Nanobody edits against a Roseovarius ACT domain-containing protein

The surface covered by this nanobody, on an ACT domain-containing protein from Roseovarius, consisted of the N-terminal strand, the partly hydrophobic helix beside it, and nearby loops rich in acidic residues. Nothing here was measured: the structures were predicted, and every binding outcome was inferred from them.

Target sequence: MEARFYCCDPLNTVSRVMDTARRMGLGFSTMSFDRTEDSLYVFDIVLSDPPEHLARNFIDRIANFVDLEPGQGA

Starting nanobody: EVQLVESGGGLVQPGGSLRLSCAASGFTYNIRLMSWVRQAPGKGLEWIGRIFLSGSTQYNPSLKSLVTISRDNSKNTLYLQMNSLRAEDTATYYCAKDRMYARISGKIYLPFAYWGQGTTVTVSS

Numbering is sequential along each chain and follows no antibody scheme. In the starting model, the binder's CDR3 ran along the target strand, with R99, Y101 and R103 making backbone hydrogen bonds to target Y6, R4 and E2, respectively. Binder M100, A102 and I104 contacted both the strand and the helix, while CDR1 and CDR2 covered target Y6 and the loops. Each round edited the incumbent, meaning the best binder design so far, and was compared with it.

1. L33D in CDR1 and R99S in CDR3 together made predicted binding much weaker. L33 had rested on target Y6 and L68, while R99 had lain against target A63, V66 and L68 and hydrogen-bonded to the A63 backbone. The variant could not be placed reliably on the target. Burying a carboxylate against hydrophobic residues is usually costly, but shortening the arginine could also have contributed. Both edits were dropped.

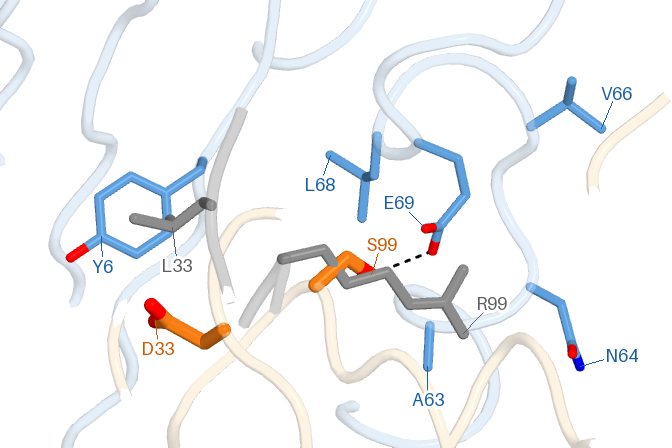
L33D and R99S near target Y6, A63, V66 and L68, with old side chains in gray, new ones in orange and target residues in blue. Here and below, any dashes link polar atoms that lie close in one sampled model; the text follows the consensus of the predictions, so the two can differ.

2. L53R in CDR2 left computed binding about the same. The leucine had hydrogen-bonded through its backbone to target D38, whereas the arginine formed salt bridges with target D38 and E69. Binder K97 lost its own salt bridge to E69, so the edit may largely have traded one interaction for another. The starting design remained the incumbent.

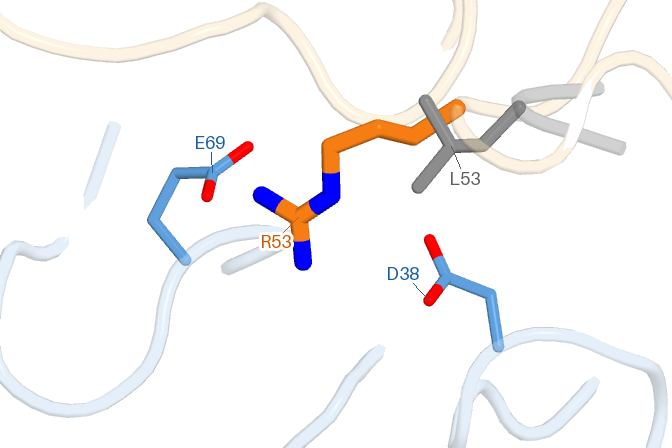
L53R with target D38 and E69.

3. With S54M in CDR2, predicted binding was essentially unchanged. Serine had only grazed target E37 and D38, and methionine settled against D38. Binder R32 gained contact with target C8 and L68, but binder R99 and Y101 stopped packing against target L68 and R4, respectively. These changes may have cancelled out, and the edit was not kept.

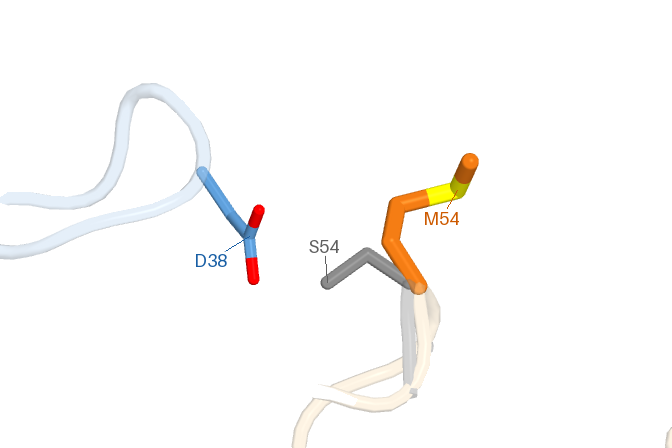
S54M beside target D38, with the old binder superimposed on the new pose.

4. The CDR3 pair R99G and Y101H was expected to enhance affinity, and this variant became the incumbent. Both positions kept their backbone hydrogen bonds, to target Y6 and R4. The arginine's contacts with target A63, V66 and L68 disappeared, as did the tyrosine's packing against R4 and the salt bridge from binder R103 to target E2. Those losses do not explain a gain. Glycine may have let the loop sit more comfortably along the strand, but this round could not separate the edits.

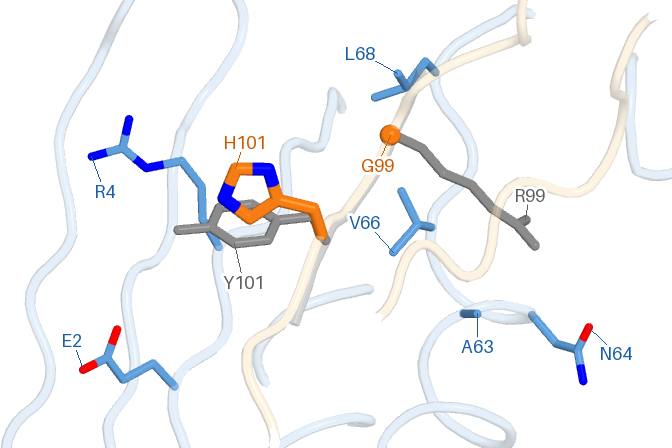
R99G and Y101H with target E2, R4, A63, V66 and L68.

5. Computed binding went down with I31K in CDR1 and L53I in CDR2, so neither was carried forward. I31 had brushed target E69, and the lysine lay against target Q72 instead. Position 53 lost its backbone hydrogen bond to target D38. Binder Y29 also lost its packing against E69, binder R32 its backbone bond to E69, and binder S56 its packing against target E37. New contacts, including a salt bridge from R32 to target D67, apparently did not make up for these losses along the acidic loops.

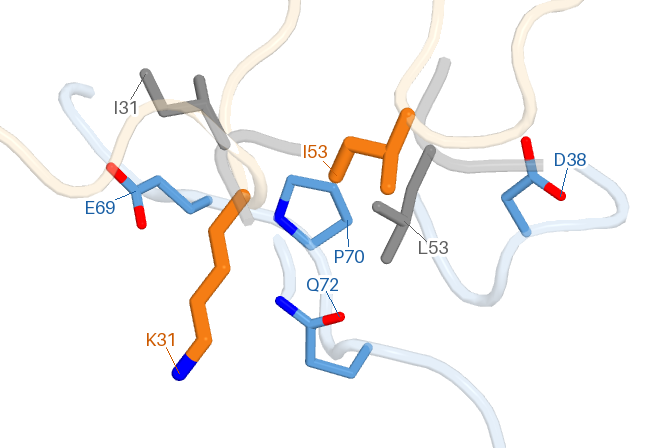
I31K and L53I with target D38, E69, P70 and Q72.

6. A variant carrying L33P in CDR1 and F52I in CDR2 was expected to be a much weaker binder and was discarded. Both original residues had leaned on target Y6, with L33 also reaching target L68 and F52 reaching target E37 and L40. No dependable model of the new complex emerged. Proline removes a backbone hydrogen-bond donor and isoleucine lacks a flat aromatic face, so either could have disrupted this patch.

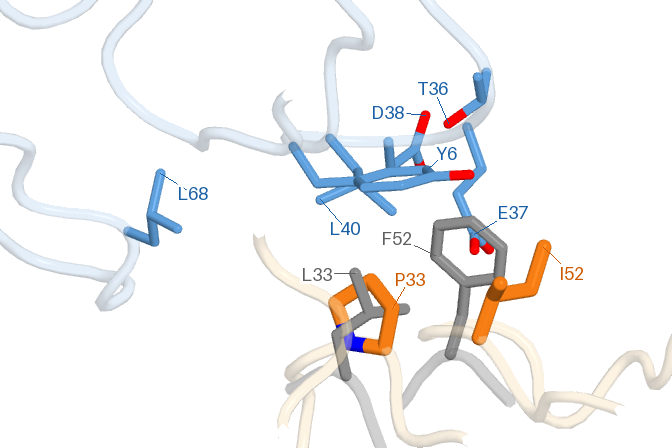
L33P and F52I among target Y6, E37, L40 and L68.

7. Q58N in CDR2 with K107R in CDR3 made no appreciable difference to predicted binding. The shorter asparagine lost the glutamine's hydrogen bond to target Y6, and neither residue at 107 held a lasting contact. Elsewhere, binder S105 gained a hydrogen bond to target E52. The Q58 bond therefore seemed dispensable or replaceable, and the incumbent stayed.

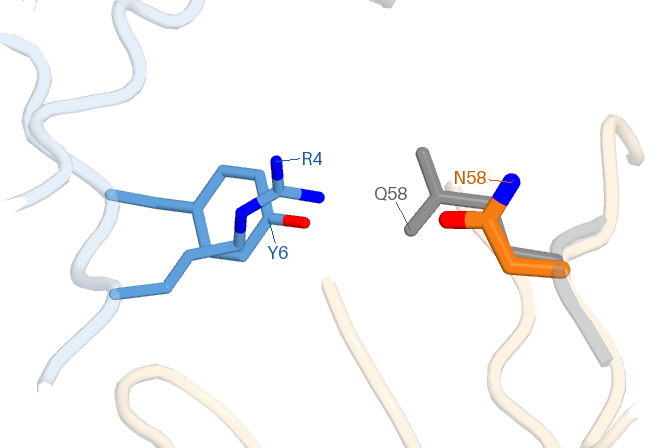
Q58N with target R4 and Y6.

8. After the CDR2 edits F52L and S56R, computed binding went down sharply, and both were dropped. F52 had covered target Y6, E37 and L40, and S56 had hydrogen-bonded to E37. Arginine might seem a natural partner for that glutamate, but it needs far more room than serine. With no trustworthy placement of the variant, the cause stayed uncertain. As in round 6, a large loss accompanied removal of the F52 ring, again alongside another edit.

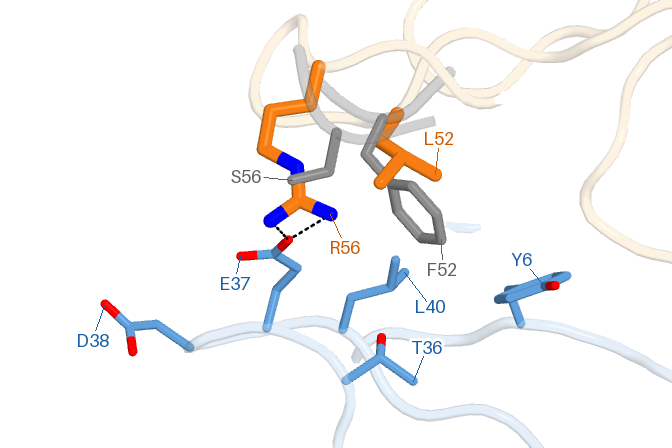
F52L and S56R with target Y6, E37, D38 and L40.

9. N30S in CDR1 combined with K107R was expected to leave affinity about where it was. Asparagine and serine at 30 both merely skimmed target E69, and position 107 again had no stable partner. Both sites appeared peripheral, and neither edit was retained.

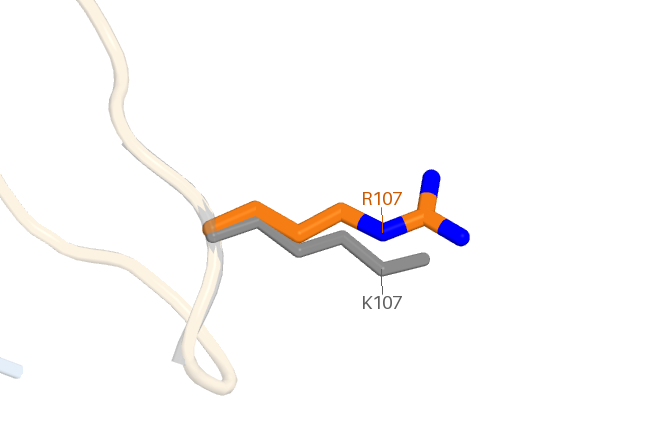
K107R, with no target residue near enough to be drawn.

10. For K107R alone, predicted binding was again similar, so the incumbent kept its lysine. Neither side chain engaged the target consistently, which fitted the lack of effect from a swap that preserved the charge.

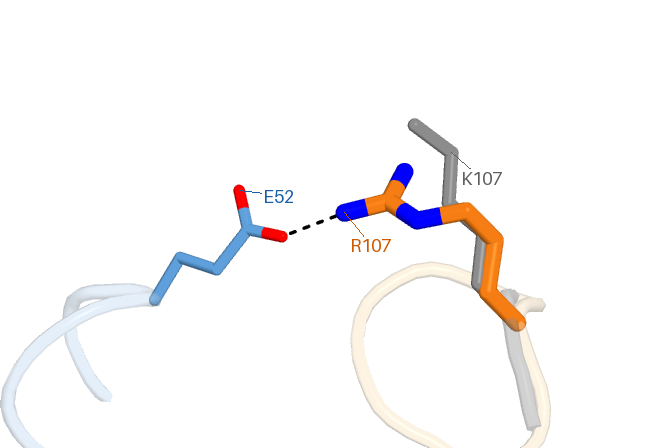
K107R with target E52.

11. Predicted binding was far weaker with L53K in CDR2 and D98L in CDR3, and the pair was rejected. L53 had made its backbone bond to target D38, while D98 had only slight contact with target L68. The variant's position was too uncertain to read new contacts. Since arginine had been tolerated at 53, a positive charge there seemed an unlikely explanation. D98 may have helped shape CDR3, though its edit was not tested alone.

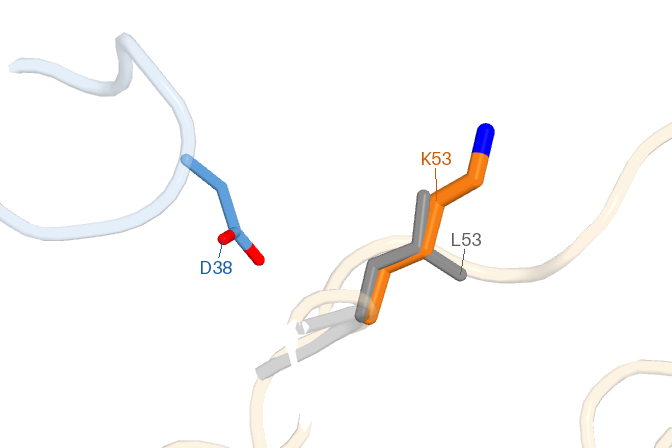
L53K near target D38, with the variant superimposed on the earlier design's pose.

12. Computed binding held steady with R103K and Y114N in CDR3, and neither was adopted. Lysine preserved the backbone hydrogen bond to target E2, an interaction that does not require arginine. Position 114 gave up a marginal contact with target Q72, and binder M100 picked up target V66. Neither original side chain appeared essential.

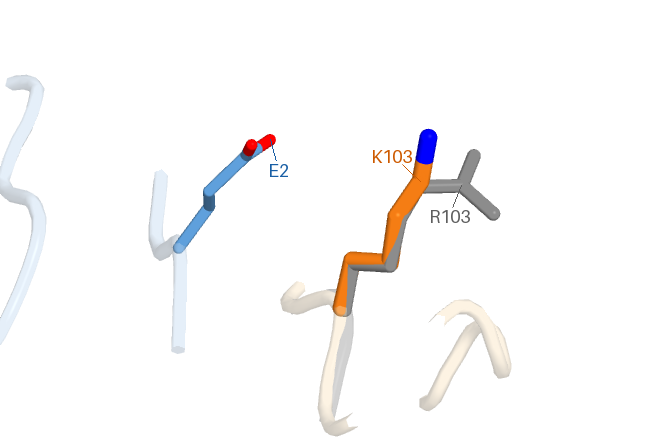
R103K with target E2.

13. S105M in CDR3 was expected to give a binder of similar strength. Methionine lay against target E52, which serine had scarcely reached, but neighbouring binder I104 lost its contact with that residue. One contact seemed simply to replace the other, and the incumbent stood.

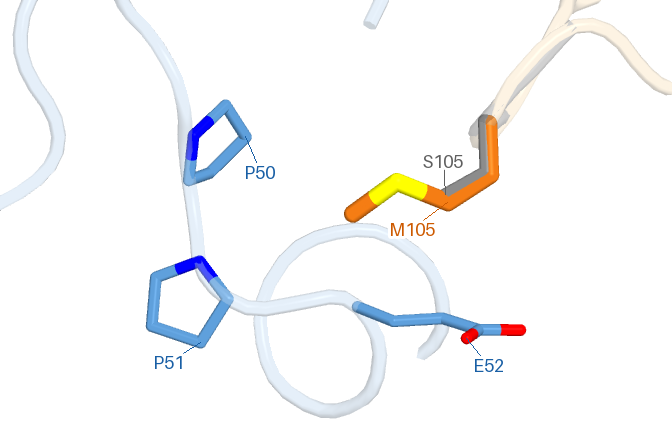
S105M with target P50, P51 and E52.

14. Y29R in CDR1 plus G99W in CDR3 was expected to reduce affinity and was not kept. Y29 had rested against target E69 and Q72 and hydrogen-bonded to Q72, whereas arginine found no steady partner. Tryptophan kept the backbone bond to target Y6 and spread across target Y6, C7, C8, L40, L68 and E69. However, binder R32 lost its backbone bond to E69, and binder L33 lost contact with L68. The large ring may have crowded CDR1, or removing the tyrosine may have loosened it.

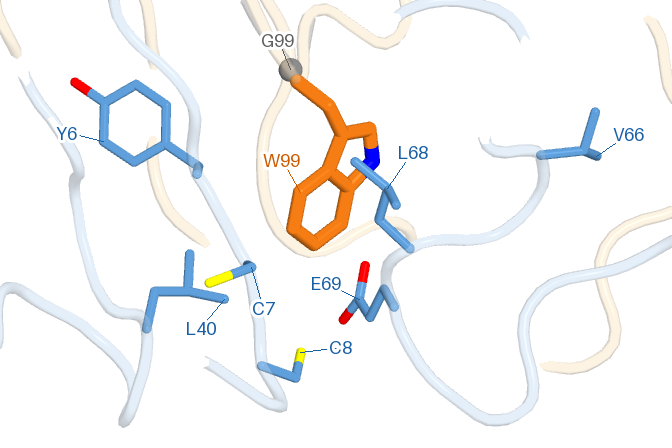
G99W among target Y6, C7, C8, L40, V66, L68 and E69.

15. With M100V and P111A in CDR3, computed binding went up, and both entered the incumbent. Valine contacted the same target residues as methionine: F5, I59, I62 and A63. Proline had sat against target I59 and A63, while alanine only lightly touched those residues and D60. Binder G99 lost its backbone bond to target Y6, so the contacts offered no clear reason for the gain. Valine favors strand conformations and has less flexibility to lose on binding, and alanine may have relaxed the loop, but neither effect was isolated.

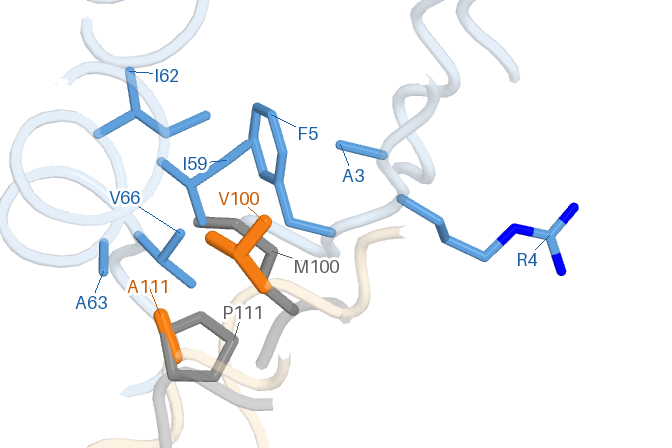
M100V and P111A with target F5, I59, I62 and A63.

16. S54R in CDR2 produced no real shift in predicted binding and was left out. In this incumbent, serine had hydrogen-bonded to target D38 through both backbone and side chain. Arginine lay against D38 without forming a salt bridge. Binder K97 gained a hydrogen bond to the target D67 backbone, and binder R50 was no longer close to the like-charged target R4, which may have offset the lost bonds.

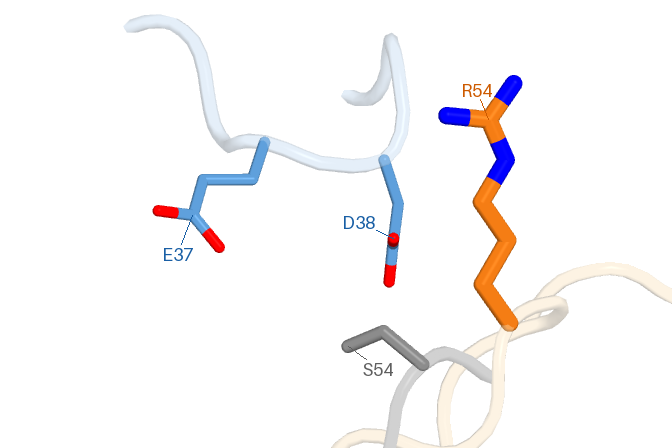
S54R with target E37 and D38.

17. H101Y, restoring the original CDR3 tyrosine, made predicted binding stronger and was kept. Both residues made the same backbone hydrogen bond to target R4, so the contacts did not account for the difference. Tyrosine's greater preference for strand conformations was one possible reason. The gain in round 4 may thus have come despite Y101H, although the loop had changed since then.

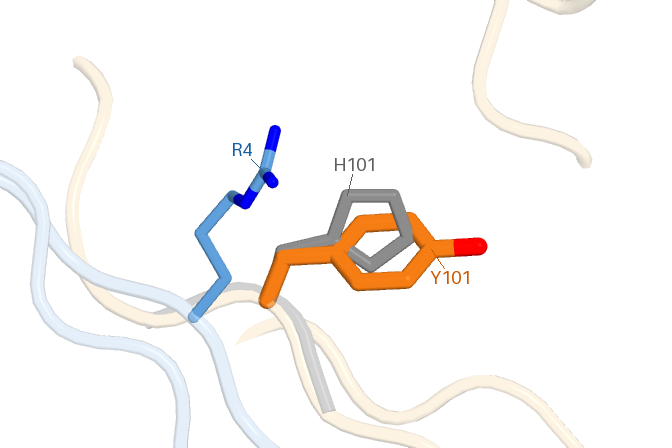
H101Y with target R4.

The best design overall came from round 17 and differed from the start by R99G, M100V and P111A. It was expected to be a much stronger binder than the starting nanobody, although its interface was modelled with only moderate confidence.

Final nanobody: EVQLVESGGGLVQPGGSLRLSCAASGFTYNIRLMSWVRQAPGKGLEWIGRIFLSGSTQYNPSLKSLVTISRDNSKNTLYLQMNSLRAEDTATYYCAKDGVYARISGKIYLAFAYWGQGTTVTVSS

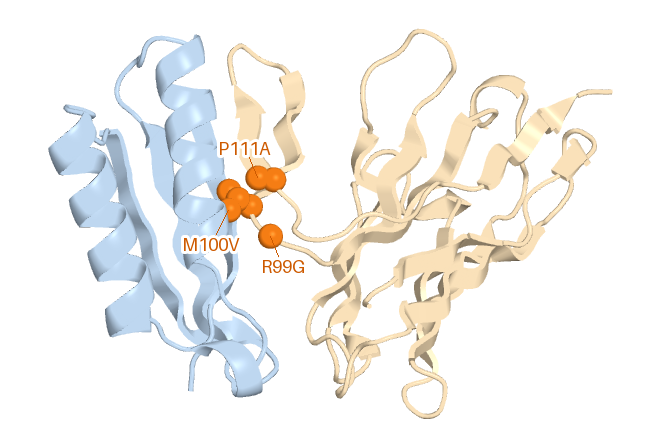
The final complex, with the target in pale blue, the binder in pale orange and the side chains that differ from the start as orange spheres.

For this target, the predictions favored a CDR3 that paired with the N-terminal strand through the backbones of binder positions 101 and 103. Tyrosine was preferred to histidine at 101, while arginine or lysine served at 103. Hydrophobic side chains bridged the target's strand and helix: binder V100 against F5, I59, I62 and A63, binder A102 against A3 and I59, and binder I104 against M1, E52, A55 and R56. Glycine at 99, valine at 100 and alanine at 111 suggested a preference for compact residues, though each arrived as part of a pair.

In CDR1 and CDR2, the favored designs kept aliphatic L33 and aromatic F52 around target Y6, Y29 and R32 against target E69, and small polar S54 and S56 beside target D38 and E37. Extra positive charge at 53 or 54 brought no predicted gain, despite the acidic surface. On the evidence of paired edits, the predictions argued against aspartate or proline at 33, loss of the ring at 29 or 52, arginine at 56, leucine at 98, serine or tryptophan at 99, and I31K with L53I.